# Fitting a helical minibinder to the charged loops of a sulfur transferase

A protein surface that mixes acids and bases is awkward to bind. Its charges are comfortable in water, and a side chain placed to attract one may repel its neighbor. The site here, on a TIGR01244 family sulfur transferase from Dasania, posed this problem, with glutamates and arginines crowded onto a patch made mostly of loops.

Target sequence: MKRHTAAFTTAEQIQPSDVAAIAAKGYSLIINNRPDNEAEGQPSSDEIAQAAADAGLQYAHIPIQRSLPQNAIDEMASQLQKAQGPSFAFCRTGTRSTNLWLCTLKGAEQAQAIEHAKTLGYDLSLAKQALNL

Starting binder, 93 residues: NIIRILLRIIIIQLRILEAVVGGIEAPDLRDLVQEQIRTGQELIQLAQRLLRDPGASRAERQEFIRRAIRNQQRFEMHMKEIREDFEEQAQNQ

All structures and binding effects below were computational predictions, and none was measured.

The binder's second and third helices faced the site. Its basic residues met the target loop from Asn37 to Glu40, while its acids met target Arg66 and Arg92. A script chose the replacements, and each candidate was built from and compared with the incumbent, the best design so far.

## Ala26Glu and Leu29Glu

Binder Ala26, in a loop, and Leu29, on helix 2, both just grazed target Arg66. With glutamate at both positions, recognition of the target was predicted to continue essentially unaltered, so the incumbent stayed.

Glu26 formed a salt bridge with Arg66 and Glu29 rested against it. However, Glu26 also approached target Asp123, and binder Asp31 and Glu88 lost their salt bridges. Gains and losses probably canceled.

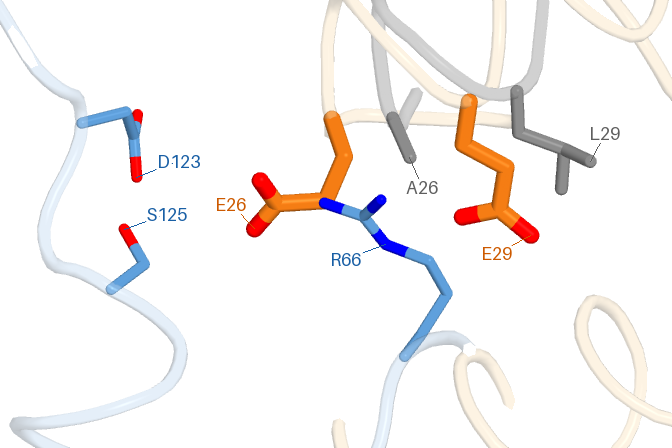
Ala26Glu and Leu29Glu near target Arg66, Asp123 and Ser125, with old side chains in gray, new ones in orange and target residues in blue. Only one of the repeated predictions is pictured each time, with dashes for its possible hydrogen bonds; the text follows the consensus of the predictions, so the two can differ.

## Glu35Pro and Arg74Phe

Binder Glu35, on helix 2, brushed target Ala39 and Glu40. Arg74, on helix 3, hydrogen-bonded to target Asn37, lay along Glu38 to Glu40 and paired with Glu40's charge. This candidate ranked far below the incumbent in predicted binding.

No reliable bound arrangement emerged. Proline disrupts helices and phenylalanine cannot donate arginine's hydrogen bonds, so either could have been responsible.

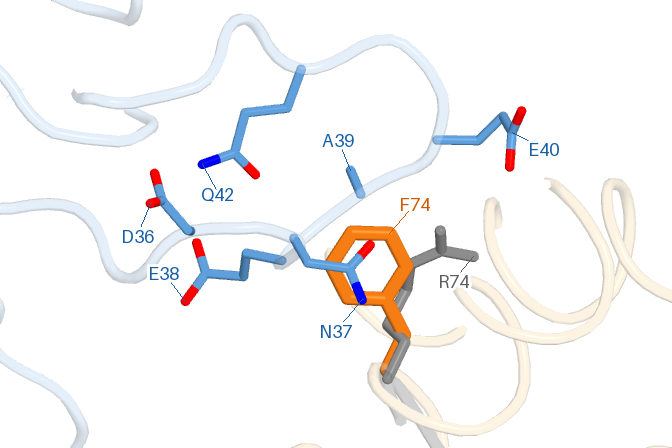
Arg74Phe, laid onto the earlier design's pose, beside target Asp36 to Glu40 and Gln42.

## Asp85Asn

Binder Asp85, on helix 3, formed a salt bridge with target Arg66. The binder bearing asparagine was expected to stick about as well as the incumbent, which was retained.

Asn85 hardly reached Arg66, and binder Arg74 and Glu81 each gave up hydrogen bonding. The bridge appeared dispensable, perhaps because it was exposed to water.

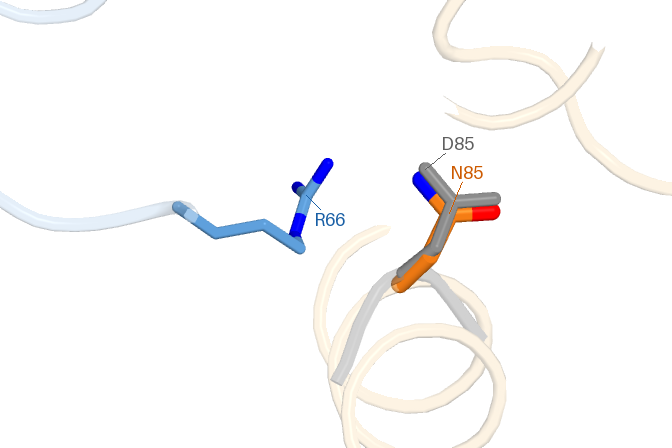
Asp85Asn beside target Arg66.

## Arg74His and Glu81Asp

Binder Arg74 spanned target Asn37 to Glu40. Farther along helix 3, Glu81 hydrogen-bonded to target Gln65 and lay against Arg66, though close to the like charge of Glu38. Introducing histidine and aspartate weakened predicted binding greatly.

The binder could not be placed with confidence. Both side chains became shorter and may have missed their partners, and histidine is also mostly uncharged.

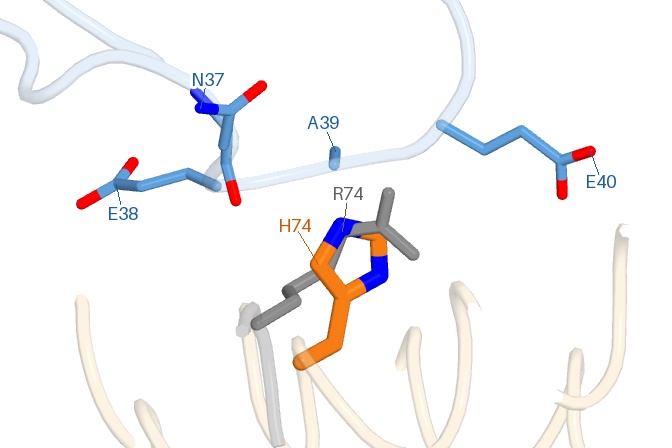
Arg74His beside target Asn37 to Glu40.

## Asp31Gln and His78Arg

Binder Asp31, on helix 2, paired with target Arg92, and His78, on helix 3, hydrogen-bonded to the backbone of target Glu38. The computed change in binding was a large decrease.

The complex was too uncertain to show new contacts. Glutamine removed a charge and arginine may have crowded the loop, but their effects could not be separated.

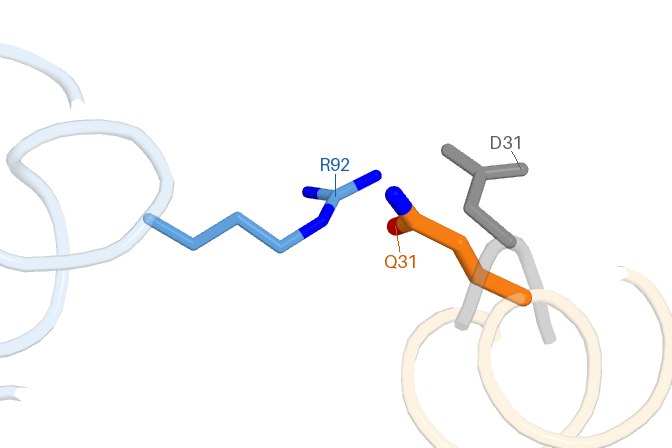
Asp31Gln, laid onto the earlier design's pose, near target Arg92.

## Glu81Arg and Glu84Leu

On helix 3, binder Glu81 touched target Gln65 and Arg66 and sat near Glu38, while Glu84 only skimmed Arg66. If tested, this candidate would be expected to come out behind the incumbent.

Arg81 gained a salt bridge with Glu38 and a hydrogen bond to Gln65's backbone, but approached target Arg96. Leu84 remained peripheral. Reversing the charge may simply have exchanged one repulsion for another, while the pair also removed acids from around Arg66.

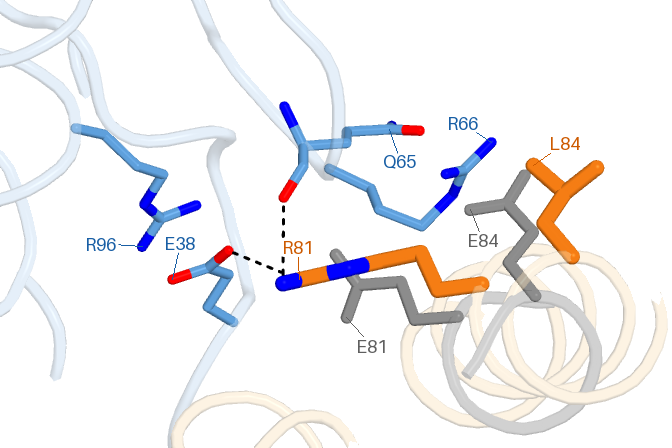
Glu81Arg and Glu84Leu with target Glu38, Gln65, Arg66 and Arg96.

## Arg67Trp and Arg70Pro

On helix 3, binder Arg67 paired with target Glu40, and Arg70 hydrogen-bonded to target Asn37 through both backbone and side chain. With these replacements, predicted recognition deteriorated sharply.

No dependable pose was found. Tryptophan could not preserve the salt bridge, and proline probably distorted the helix as well as removing Arg70's side-chain bond.

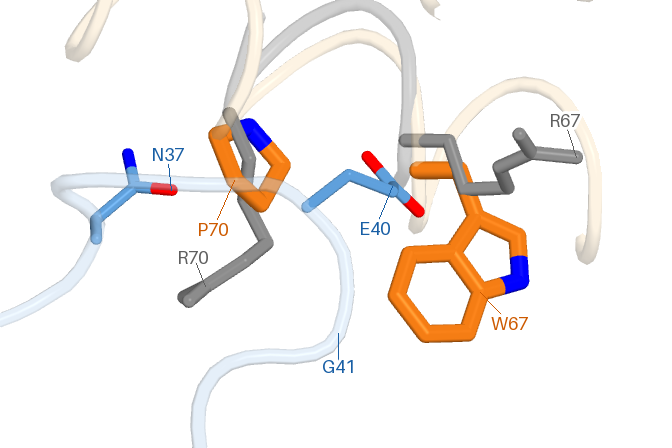
Arg67Trp and Arg70Pro, laid onto the earlier design's pose, near target Asn37, Glu40 and Gly41.

## Asp28Trp

Binder Asp28, on helix 2, formed a salt bridge with target Arg92. With tryptophan there, the candidate fell far below the incumbent as a predicted binder.

This replacement alone left the docking uncertain. The position, facing a basic patch, probably needed negative charge, had little room for a large ring, or both.

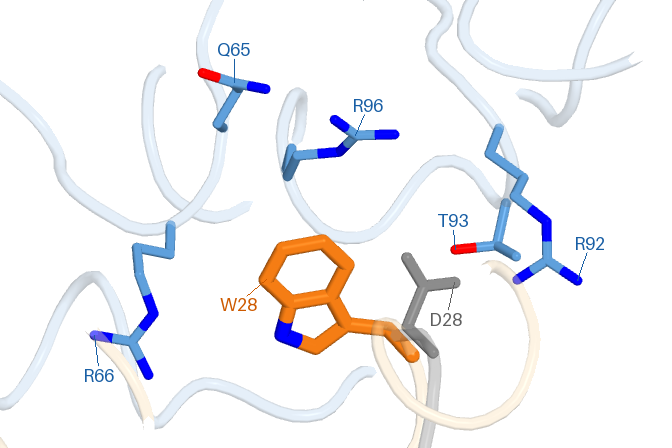
Asp28Trp among target Gln65, Arg66, Arg92, Thr93 and Arg96.

## Asp31His and Arg74Leu

Binder Asp31 paired with target Arg92, while Arg74 bonded to target Asn37 and Glu40. The binder bearing histidine and leucine was predicted to stick far worse than the incumbent.

It had no trustworthy bound structure. Leucine offered the loop no polar groups, a plausible cause, although Asp31's charge disappeared at the same time.

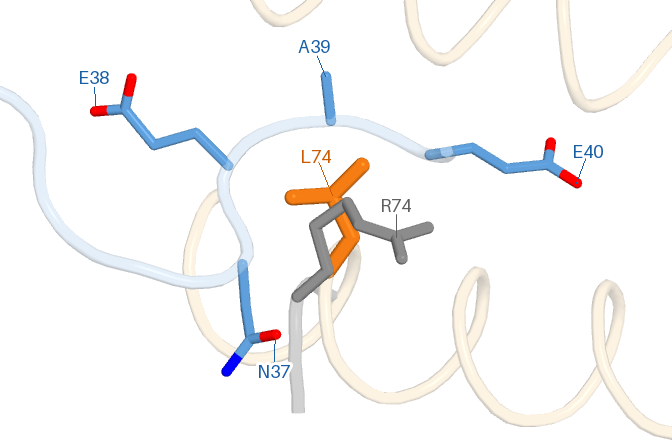
Arg74Leu beside target Asn37 to Glu40.

## Met77His

Binder Met77, on helix 3, nestled against target Glu38. Introducing histidine weakened the modelled binding.

His77 made no lasting contact, and binder Arg74 and His78 lost their hydrogen bonds to the loop's backbone. Flexible methionine probably fitted against Glu38 in a way that a rigid, polar ring could not.

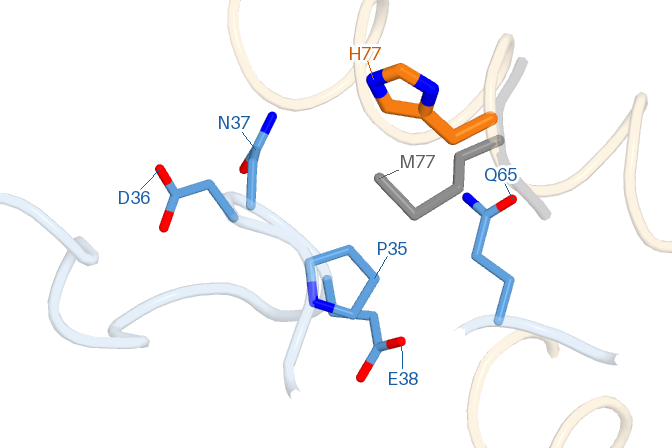
Met77His with target Pro35 to Glu38 and Gln65.

## Asp28Glu and Gln36Asp

On helix 2, binder Asp28 paired with target Arg92, whereas Gln36 had no regular partner. The predicted change in binding was an increase, and this candidate became the incumbent.

Glu28 reached target Arg96, while Asp36 just brushed target Glu38. Binder Glu35 and Glu84 gained bridges to target Arg92 and Arg66, respectively. Asp31 lost its bridge, and Arg74 and His78 their bonds to the target backbone. Keeping an acid at 28 while lengthening it plausibly helped, though neither replacement was tried alone.

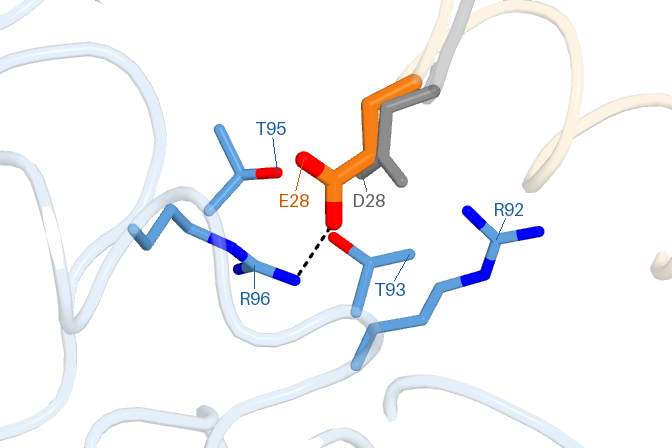
Asp28Glu with target Arg92, Thr93, Thr95 and Arg96.

## Leu32Lys and Arg74Met

Binder Leu32, on helix 2, lay against target Glu38 and Arg92, and Arg74 still spanned target Asn37 to Glu40. In a test, this candidate would be expected to finish far behind the new incumbent.

Its placement was unresolved. Lysine could have been repelled by Arg92, while methionine kept much of arginine's length without its polar tip.

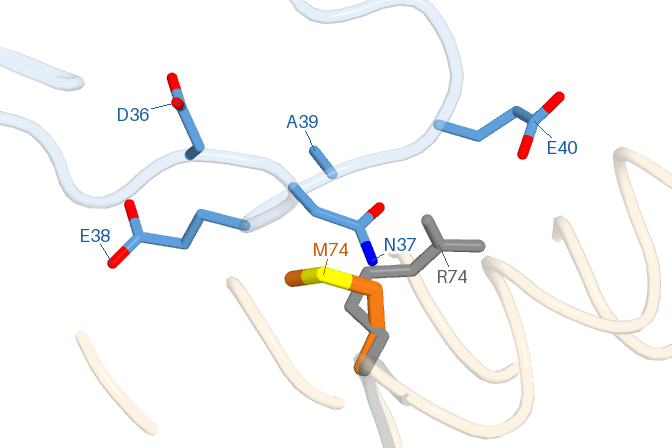
Arg74Met, laid onto the earlier design's pose, beside target Asp36 to Glu40.

## Ala26Asp and Glu42Arg

Binder Ala26 still grazed target Arg66 from its loop, and Glu42, on helix 2, made no consistent contact. With both replaced, recognition was predicted to improve, and both were carried forward.

Asp26 bridged to Arg66 without the approach to target Asp123 seen with Glu26. Arg42 only skimmed target Glu40, but may have made its surroundings more favorable, so the credit could not be assigned. Binder Glu28 and His78 gained hydrogen bonds, while Arg74 lost its salt bridge and Glu81 released target Gln65.

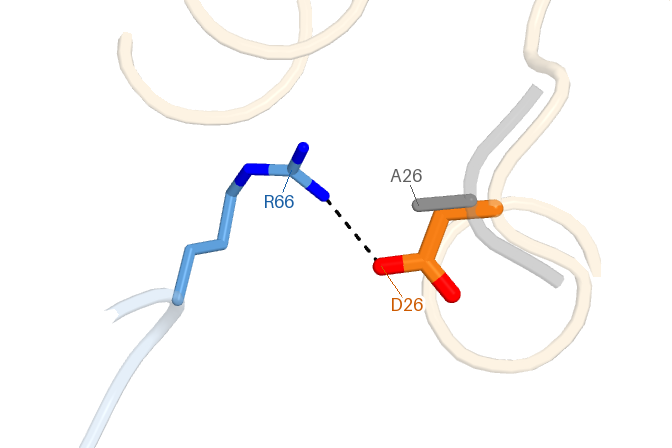
Ala26Asp beside target Arg66.

## Pro54Gly

Binder Pro54 sat in a loop away from the target. With glycine, the candidate ranked alongside the incumbent in predicted binding and was not adopted.

Gly54 made no contact either, and any added flexibility apparently mattered little to the interface.

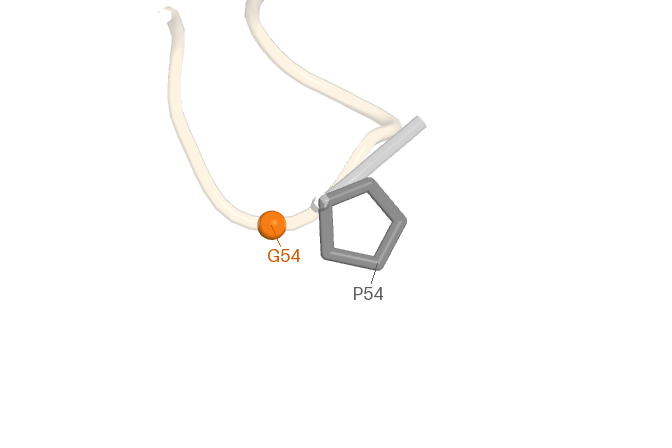
Pro54Gly, with no target residue close enough to be drawn.

## Leu32Met

In this incumbent, binder Leu32 rested only on target Glu38. The binder bearing methionine was predicted to stick better, and it became the incumbent.

Met32 touched both Glu38 and target Arg92. Binder Arg67 settled against target Glu40 and Glu81 regained its bond to target Gln65, although Glu28 and His78 lost hydrogen bonds. A longer, unbranched side chain probably fitted between the opposite charges without adding one of its own.

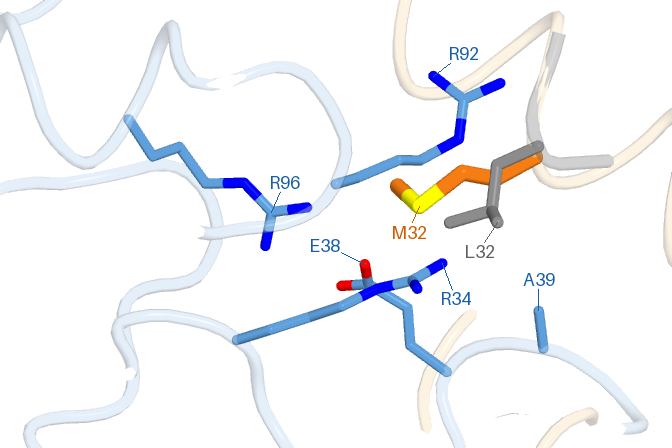
Leu32Met among target Arg34, Glu38, Ala39, Arg92 and Arg96.

## Glu28Asn and Arg74Thr

Binder Glu28 now paired with both target Arg92 and Arg96. Arg74 hydrogen-bonded to target Asn37 and lay along the loop through Glu40. Introducing asparagine and threonine severely weakened predicted binding, so the incumbent stood.

No convincing complex remained. Both replacements removed charge and reach, probably loosening the hold on separate parts of the site.

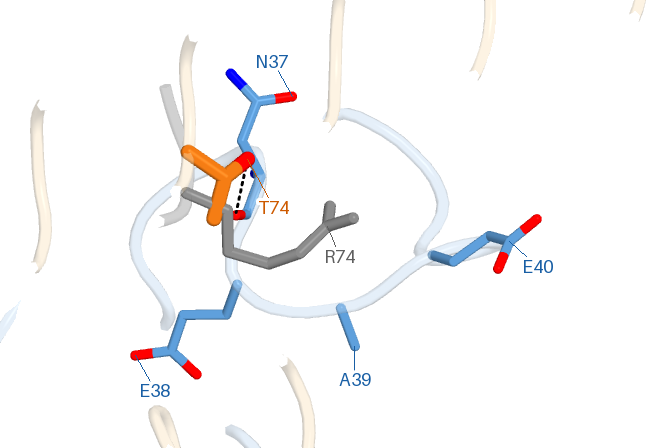
Arg74Thr beside target Asn37 to Glu40.

## The resulting design

The best design was the Leu32Met candidate, which also carried Ala26Asp, Asp28Glu, Gln36Asp and Glu42Arg. Its predicted binding was far better than the starting binder's, and its interface was modelled with confidence.

Final sequence: NIIRILLRIIIIQLRILEAVVGGIEDPELRDMVQEDIRTGQRLIQLAQRLLRDPGASRAERQEFIRRAIRNQQRFEMHMKEIREDFEEQAQNQ

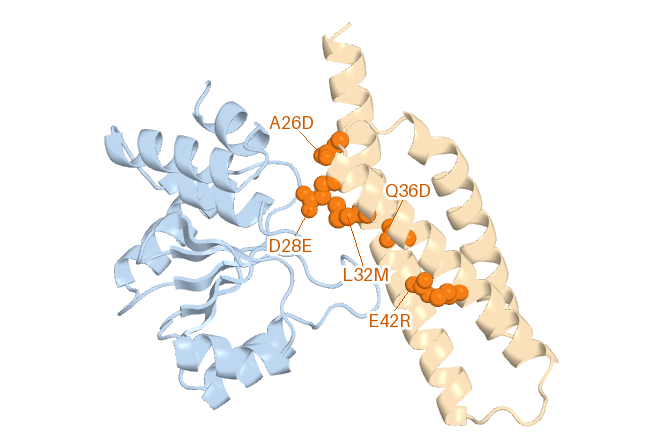
The final complex, with the target in pale blue, the binder in pale orange and side chains that differ from the start as orange spheres.

## What this target wants from a binder

On the target's basic side, the predictions favored acids of suitable length: aspartate at binder position 26 for Arg66, and glutamate at 28 for Arg92 and Arg96. Both arrived with companion replacements, so their individual value remained an inference. The bridges from binder Asp31 and Asp85 appeared expendable.

Around target Glu38, the predictions favored flexible, nonpolar side chains. Methionines at binder positions 32 and 77 were each supported by a single-replacement comparison, with His78 alongside and Glu81 holding target Gln65 and Arg66.

Along target Asn37 to Glu40, they favored keeping binder Arg67, Arg70 and Arg74. Every candidate lacking Arg74 fared far worse, although each also carried another replacement. Its reach and hydrogen bonding may have mattered more than its salt bridge, which the final design lacked.

The predictions argued against a bulky ring at 28 and histidine at 77 and, less directly, against proline in the contacting helices and positive charges placed near the target's arginines.